Biochemist: The target is a MobA/VirD2-like nuclease domain-containing protein from Bacillota.

Target sequence: MAVTKIKPIKSTLSKALDYIENPDKTDGKMLVSSFGCSYETADIEFEYTLSQALQKGNNLAFHLIQSFELGEVDYQKAHEIGKQLADAVTKGQHEYVLTTHIDKGHIHNHIIFCAVNFVDHHKYNSNKRSYYGIRNMSDKLCL

Starting minibinder sequence: GPSPAEEAARRRAIAAEIRELKRQIRSVKRQLRRAQNSGASKRIIQDLRQELEMLQIKLMEAEDN

Backbone model:
């Protein structure tokens, strides 16, 4: 089973996106996907959606990491699982960038998704319940 | 799969990276505290906060390797 972690991004959205999209980690960007935006301009597109927020808050985005066991999956399957997880978490209503890092022993999926829902302009509620939901979705997808 | 020697080398490199990231985080936290206490400009404080956030992102991934 993969391990999941999630953390807010409060100030470094553009640099965080550059980090996870690094071609040396993502097979020359073959393992970069996005939803609701281009991964090349995701910081600007997230910023537009953030400007529409109905709630105050310092969170720009959330960074979800899904870490696989050695040999659990190949990198193409890992990337497909990552898309399914991002879609399940965001429900098609937040922009996200998904990358799969293959430069170390363990394969990791990185999902950065906008803190604001572009449909209803409410902020994502990151709490204990939502995190357990993410973990359960990840576990089901890794079966 | 990787040989025992290759796995040992990988683990040593990851451990070294984690140690260095933690050292840098401690240093940036000290600098941030000093800047706040001395009334440094908002730009200086924001730059330190951004550096800290990026170091924490890198540490989070490294700890899962």
């Amino acid at each position: 089973m993969a391990v999941t972690k999630i953390k807010p991004i409060k100030s470094t959205l553009s640099k965080a996106l550059d980090y996870i999209e690094n071609p040396d980690k993502t097979d020359g960007k073959m393992l970069v996907s996005s939803f609701g935006c281009s991964y090349e301009t995701a910081d600007i597109e997230f910023e537009y959606t953030l400007s529409q927020a109905l709630q105050k808050g310092n969170n720009l985005a959330f960074h979800l990491i899904q870490s696989f066991e050695l040999g659990e999956v190949d990198y193409q399957k890992a990337h497909e699982i990552g898309k399914q997880l991002a879609d399940a978490v965001t429900k098609g209503q937040h922009e996200y960038v998904l990358t799969t890092h293959i430069d170390k022993g363990h394969i990791h999926n990185h999902i950065i998704f906008c803190a604001v829902n572009f449909v209803d302009h409410h902020k994502y509620n990151s709490n204990k319940r939502s995190y357990y939901g993410i973990r359960n979705m990840s576990d089901k997808l890794c079966l | 799969g990787p040989s025992p020697a290759e796995e040992a080398a990988r683990r040593r490199a990851i451990a070294a990276e984690i140690r260095e990231l933690k050292r840098q985080i401690r240093s940036v936290k000290r600098q941030l505290r000093r800047a706040q206490n001395s009334g440094a400009s908002k730009r200086i404080i924001q730059d330190l906060r951004q550096e800290l956030e990026m170091l924490q992102i890198k540490l989070m991934e490294a700890e899962d390797n």

Structural biologist: Every structure and outcome here is computed by a prediction model, and none comes from a binding measurement.

Biochemist: The first step changes Gln50 to Arg, Glu53 to Asp and Gln56 to Ala, all in the binder's second helix. What happens?

Structural biologist: The variant is predicted to bind worse. The model cannot place either design reliably on the target, so contacts offer no explanation. The starting sequence remains the template, the best design so far, on which the next edits are made.

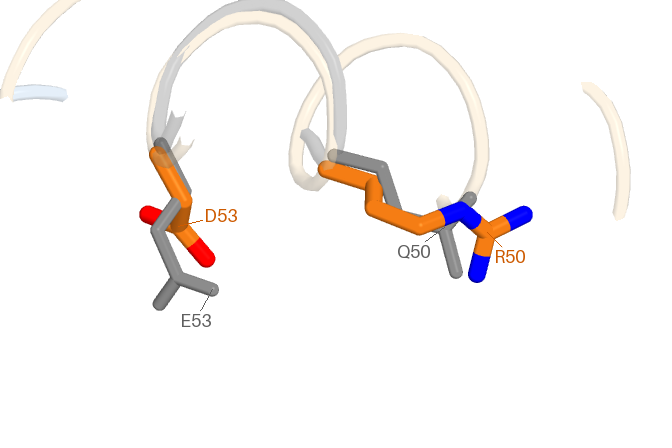
Glu53 to Asp and Gln50 to Arg, with the old binder laid onto the new pose: old side chains are gray, new ones orange, and target residues blue, though none is close enough to draw here. The close-ups each come from a single predicted structure, whose polar contacts are dashed; some don't hold up in repeat predictions, and the text doesn't count them.

Biochemist: What about Gln56 to Glu with Asp64 to Ser, in the same helix?

Structural biologist: That design is predicted to bind far better and becomes the template. It has a well-defined pose, with a backbone hydrogen bond linking Ser64 to target Ser67, while Glu56 makes no consistent contact. This points toward position 64, but the two edits are not separated.

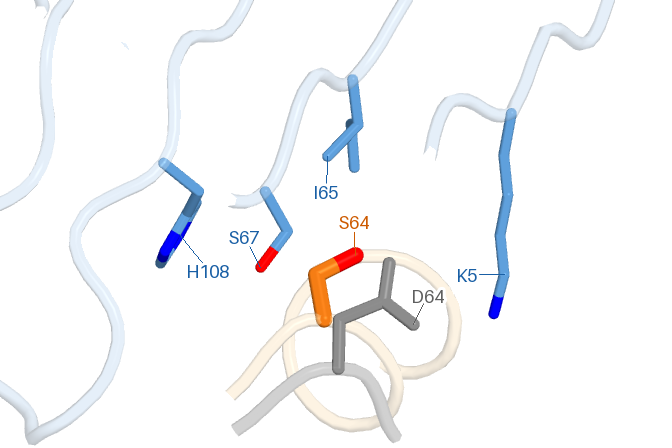
Asp64 to Ser, with target Lys5, Ile65, Ser67 and His108.

Biochemist: And Glu53 to Gln alone?

Structural biologist: By the model, it is less likely to bind. Glu53 hydrogen-bonds to the backbone of the target loop Lys10, Ser11 and Thr12, and to both hydroxyl side chains. Of those bonds, Gln53 keeps only the one to Lys10. A carboxylate, with two accepting oxygens, probably suits this cluster of donors better than an amide.

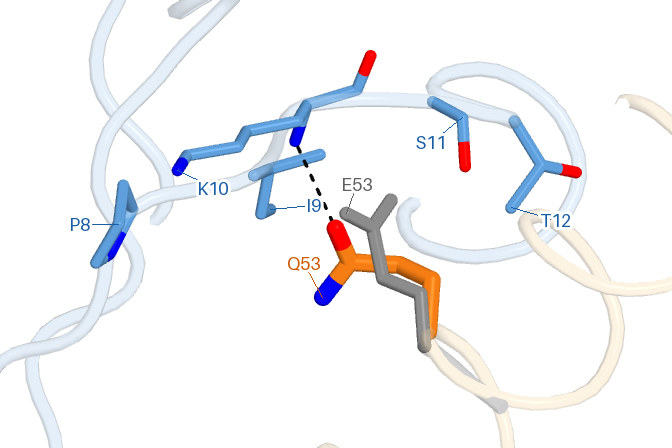
Glu53 to Gln, beside target Ile9, Lys10, Ser11 and Thr12.

Biochemist: Next come Glu17 to Asp in the first helix, Glu61 to Phe in the second, and Asn65 to Tyr at the tail.

Structural biologist: Together they are predicted to bind worse. Glu61 hydrogen-bonds to target Tyr19, His101 and His108 and forms a salt bridge with Lys25. Phe61 still lies against target Tyr19 but cannot make those bonds. Asp17 switches from target Lys104 to Lys25, and Tyr65 reaches the Lys25 backbone. New contacts from binder Glu7 and Arg10 apparently do not compensate.

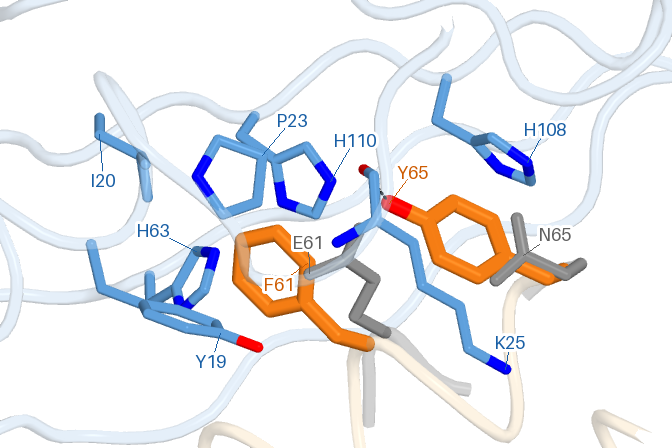
Glu61 to Phe and Asn65 to Tyr, with target Tyr19, Pro23, Lys25, His108 and His110.

Biochemist: How do Glu7 to Lys, Glu53 to Gln and Glu63 to Asn fare?

Structural biologist: The model makes this variant far less likely to bind, and finds no reliable pose. In the template, Glu7 in the first helix only grazes target Leu70, whereas Glu63 pairs with target Lys5. Removing that salt bridge may compound the cost of Gln53.

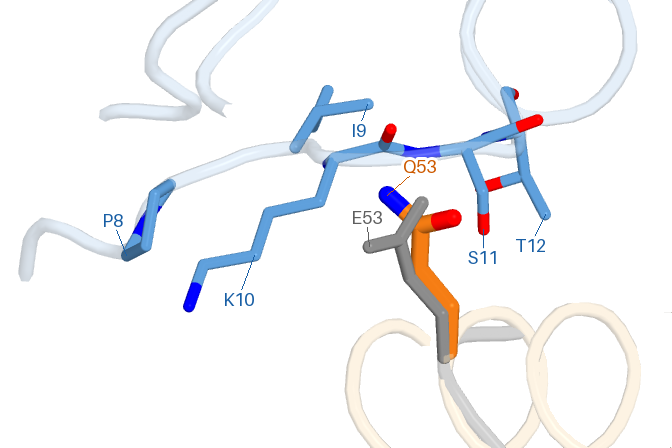
Glu53 to Gln, laid onto the template's pose near target Lys10, Ser11 and Thr12.

Biochemist: And Glu53 to Asn, Ile57 to Tyr and Lys58 to Phe?

Structural biologist: Predicted binding is far worse, and again the placement is uncertain. Binder Ile57 and Lys58 both rest against target Tyr19 in the template. Two aromatic rings might crowd it, and Asn53 might hold the loop poorly, but no single edit can be blamed.

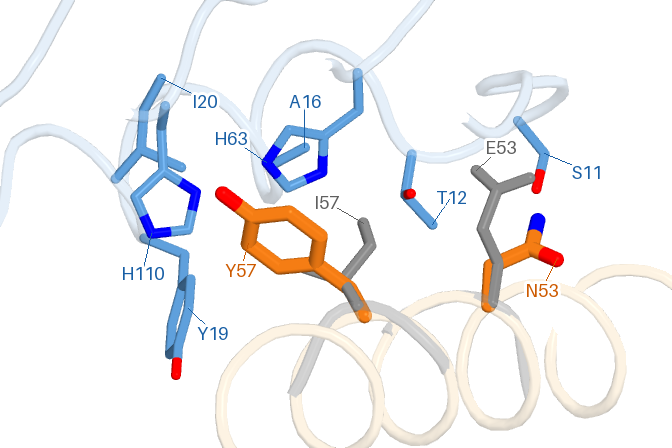
Ile57 to Tyr and Glu53 to Asn, laid onto the template's pose near target Ser11, Thr12, Ala16 and Tyr19.

Biochemist: What does Glu61 to Gln do by itself?

Structural biologist: It leaves the design far less likely to bind, by the model, with no dependable pose. Glutamine is about the same size as glutamate but neutral, so the charge seems important beside target Lys25 and the histidines.

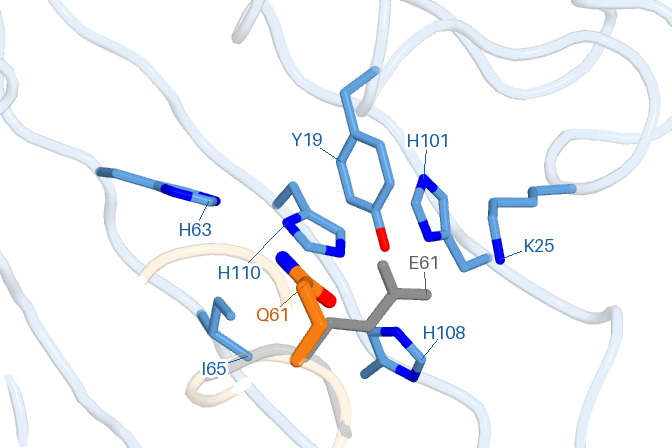
Glu61 to Gln, laid onto the template's pose among target Tyr19, Lys25, His101, His108 and His110.

Biochemist: And Glu61 to Asp?

Structural biologist: This one is predicted to bind far better, and it is the new template. Asp61 keeps the salt bridge to target Lys25 and hydrogen bonds to Tyr19 and His108, while exchanging a bond to His101 for one to His110. Binder Asn65 loses its bond to target His108. Glu61 sits close to the negatively charged target Asp103, so the shorter acid plausibly keeps the useful charge while easing repulsion.

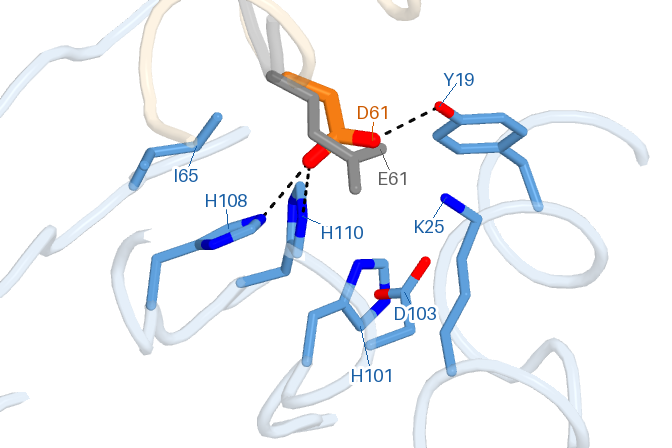
Glu61 to Asp, with target Tyr19, Lys25, His101, Asp103, His108 and His110.

Biochemist: The next step is Met54 to Gln, in the second helix.

Structural biologist: It is predicted to bind far worse. Met54 lies across target Thr12, Lys15 and Ala16, and Gln54 loses Ala16. The binder shifts, and its Glu17 and Asp61 both lose their salt bridges. This patch appears to need methionine's flexible, nonpolar chain more than a polar one of similar length.

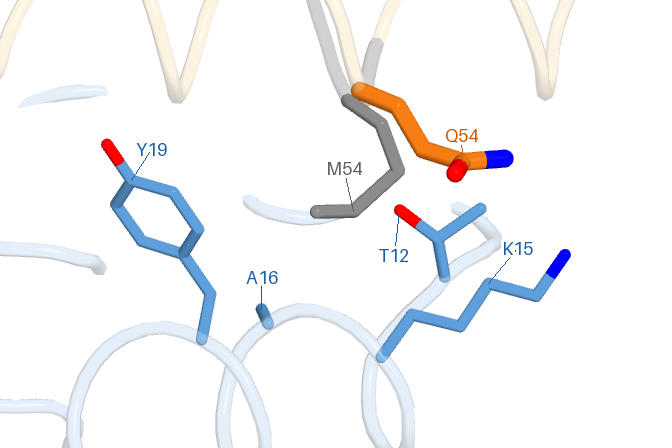
Met54 to Gln, with target Thr12, Lys15, Ala16 and Tyr19.

Biochemist: What about Met60 to Trp, further along that helix?

Structural biologist: Binding is less likely, by the model. Met60 nestles against target Lys5, Lys7, His63 and Ile65, all in strands. Trp60 keeps these and adds Ile6, but binder Glu63 loses its salt bridge to target Lys5. The bulky ring may disturb that neighbouring pair.

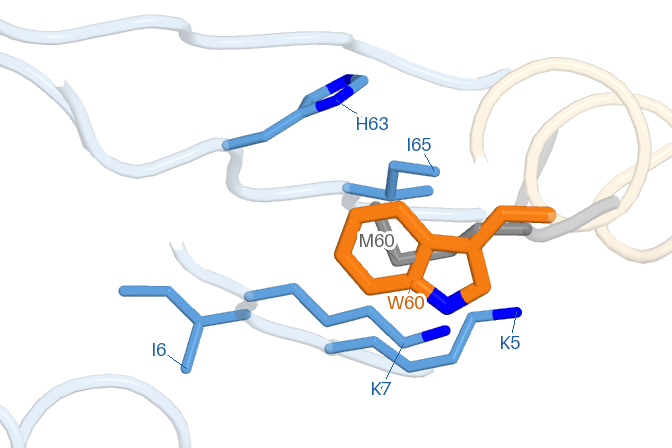
Met60 to Trp, with target Lys5, Ile6, Lys7, His63 and Ile65.

Biochemist: Suppose Met60 to Trp comes with Glu53 to Gln and Asn65 to Leu?

Structural biologist: Then the design is predicted to bind far worse. Gln53 bonds to target Ser11 and Thr12 but misses the loop's backbone. Binder Met54 trades target Thr12 and Ala16 for Tyr19, and Asp61 loses its salt bridge. Gains such as Leu65 touching target His108 seem a poor exchange.

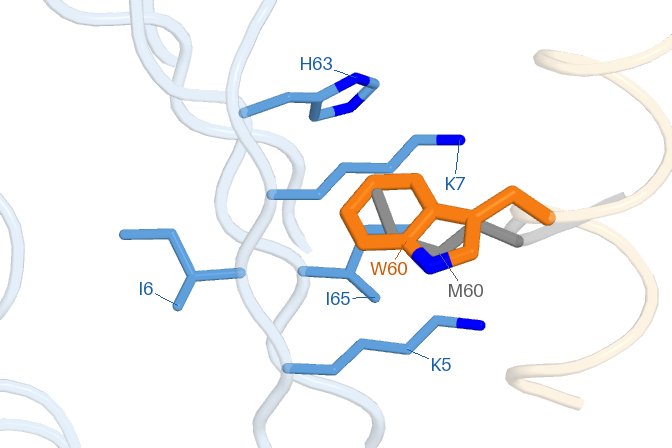
Met60 to Trp in the combined variant, with target Lys5, Ile6, Lys7, His63 and Ile65.

Biochemist: And Gln50 to Glu?

Structural biologist: Predicted binding is about the same, so the template stays. Either side chain leans on target Thr12, and the added charge finds no partner.

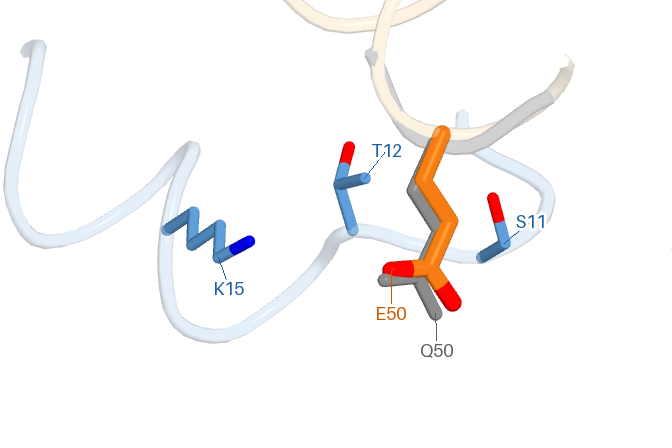
Gln50 to Glu, near target Ser11, Thr12 and Lys15.

Biochemist: What comes of Glu17 to Asp, Gln50 to Asp and Ser64 to Ala?

Structural biologist: The variant is predicted to bind better, and all three edits enter the template. Asp17 keeps the salt bridge to target Lys104, and Asp50 adds a hydrogen bond to target Ser11. Ala64 retains the backbone bond with target Ser67 and brings its methyl group against the nonpolar Ile65. Binder Asp61 also gains a bond to target His101. The credit cannot be divided among the edits.

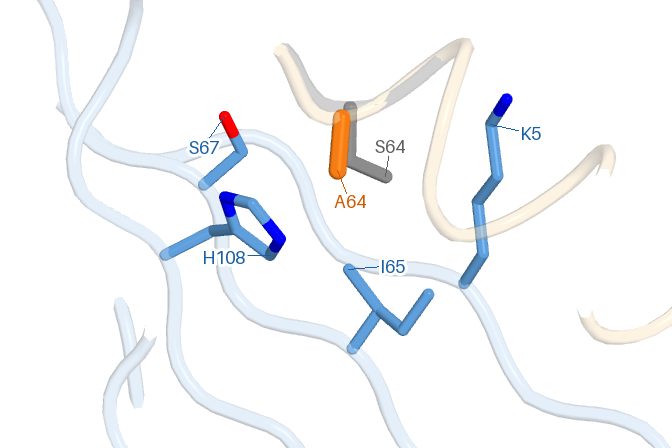
Ser64 to Ala, with target Lys5, Ile65, Ser67 and His108.

Biochemist: How about Arg11 to Leu, in the first helix, with Asp61 to Phe?

Structural biologist: That pair makes binding far less likely, by the model. Neither residue at position 11 has a steady partner. The binder adopts a different pose, with Phe61 against target Val3, Ser67, Glu69 and His106. Losing the polar network around Asp61 is the likelier cause.

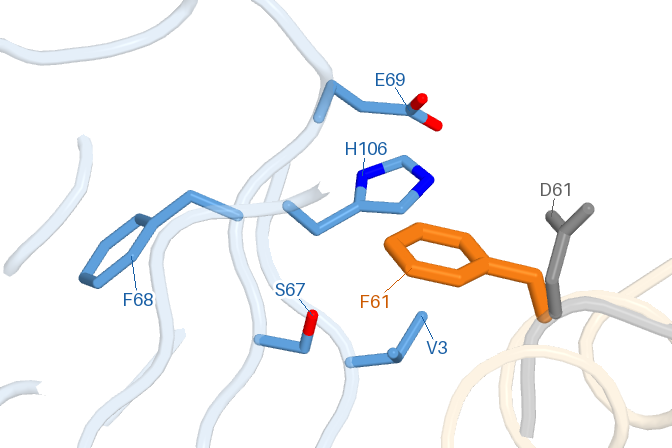
Asp61 to Phe, with the old binder laid onto the new pose near target Val3, Ser67, Glu69 and His106.

Biochemist: And Ala64 to Gln alone?

Structural biologist: It is predicted to bind worse. Gln64 keeps alanine's contacts and also presses on target Ser67, but binder Asp17, Asp61 and Asn65 lose bonds to target Lys104, His101 and His106, respectively. A larger side chain may nudge the binder out of position.

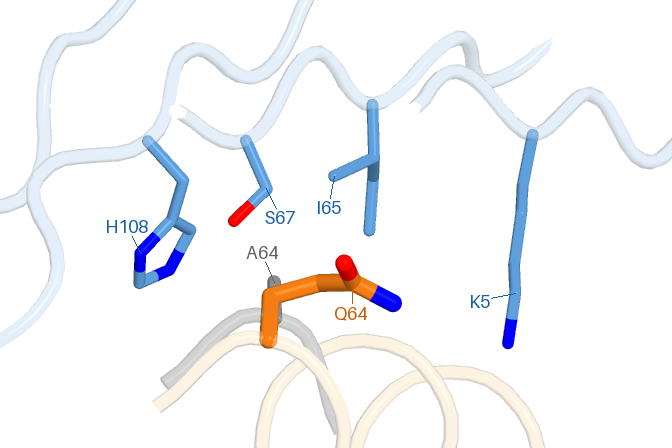
Ala64 to Gln, with target Lys5, Ile65, Ser67 and His108.

Biochemist: What about Met54 to Ile, Ala64 to Val and Asn65 to Gln?

Structural biologist: By the model, that design is less likely to bind. Ile54 misses target Ala16, Val64 adds contact with target Lys5 and Ser67, and Gln65 lacks the backbone bond to target His106. Binder Asp17 and Asp61 lose their salt bridges too. The branched side chains may fit less well, though neither is tested alone.

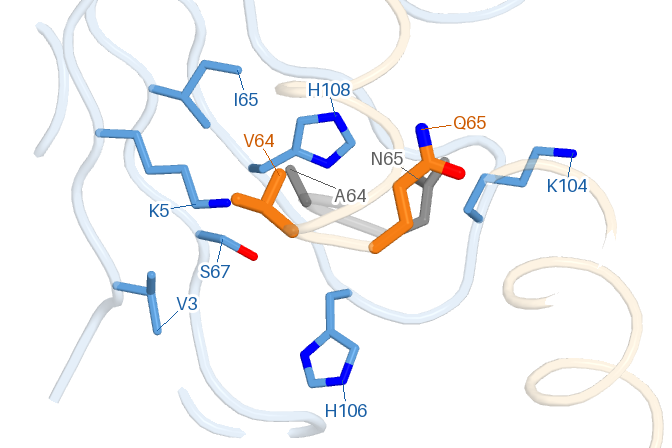
Ala64 to Val and Asn65 to Gln, with target Lys5, Ile65, Ser67, Lys104, His106 and His108.

Biochemist: And Met54 to Glu with Met60 to His?

Structural biologist: The result is predicted to bind far worse, with no trustworthy placement. Both methionines lie against the target in the template, and more polar replacements probably match those surfaces poorly.

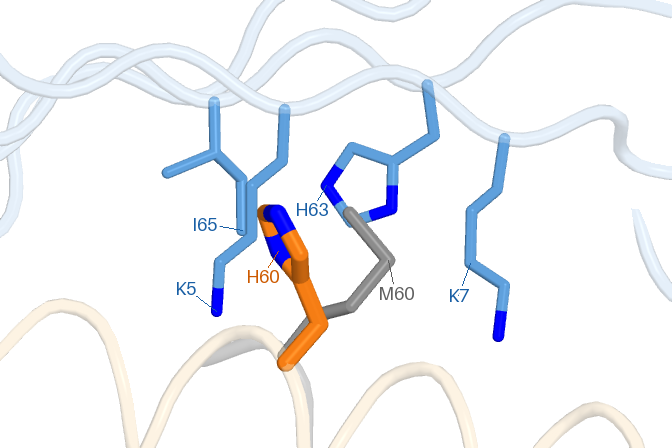
Met60 to His, laid onto the template's pose near target Lys5, Lys7, His63 and Ile65.

Biochemist: Which design ranks highest overall?

Structural biologist: The template carrying Glu17 to Asp, Gln50 to Asp, Gln56 to Glu, Glu61 to Asp and Asp64 to Ala. It is predicted to bind far better than the start, with a confidently modelled interface.

Its sequence is: GPSPAEEAARRRAIAADIRELKRQIRSVKRQLRRAQNSGASKRIIQDLRDELEMLEIKLMDAEAN

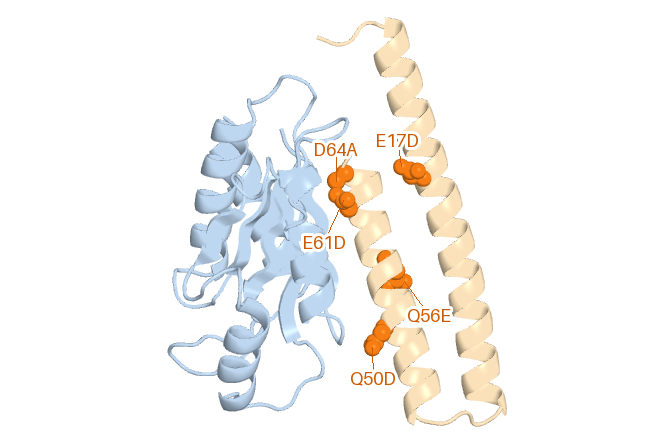
The whole final complex, with the target pale blue, the binder pale orange and side chains that differ from the start as orange spheres.

Biochemist: So what does this target want from a binder?

Structural biologist: The predictions favor an interface carried by the second helix, with two acidic anchors. Binder Glu53 holds the target loop from Lys10 to Thr12, and the shorter Asp61 fits among target Tyr19, Lys25, His101, His108 and His110. Between them, methionine is favored at binder positions 54 and 60, while Ile57 and Lys58 cover target Tyr19. Binder position 64 does best small and uncharged.

Around the edges, binder Asp17 and Glu63 pair with target Lys104 and Lys5, while Asp50 bonds to target Ser11 and Asn65 to the backbone of target His106, although their individual worth is less certain. The predictions argue against neutralizing either anchor, making position 54 polar, or adding bulk at 60 or 64, where extra local contact comes with lost bonds elsewhere.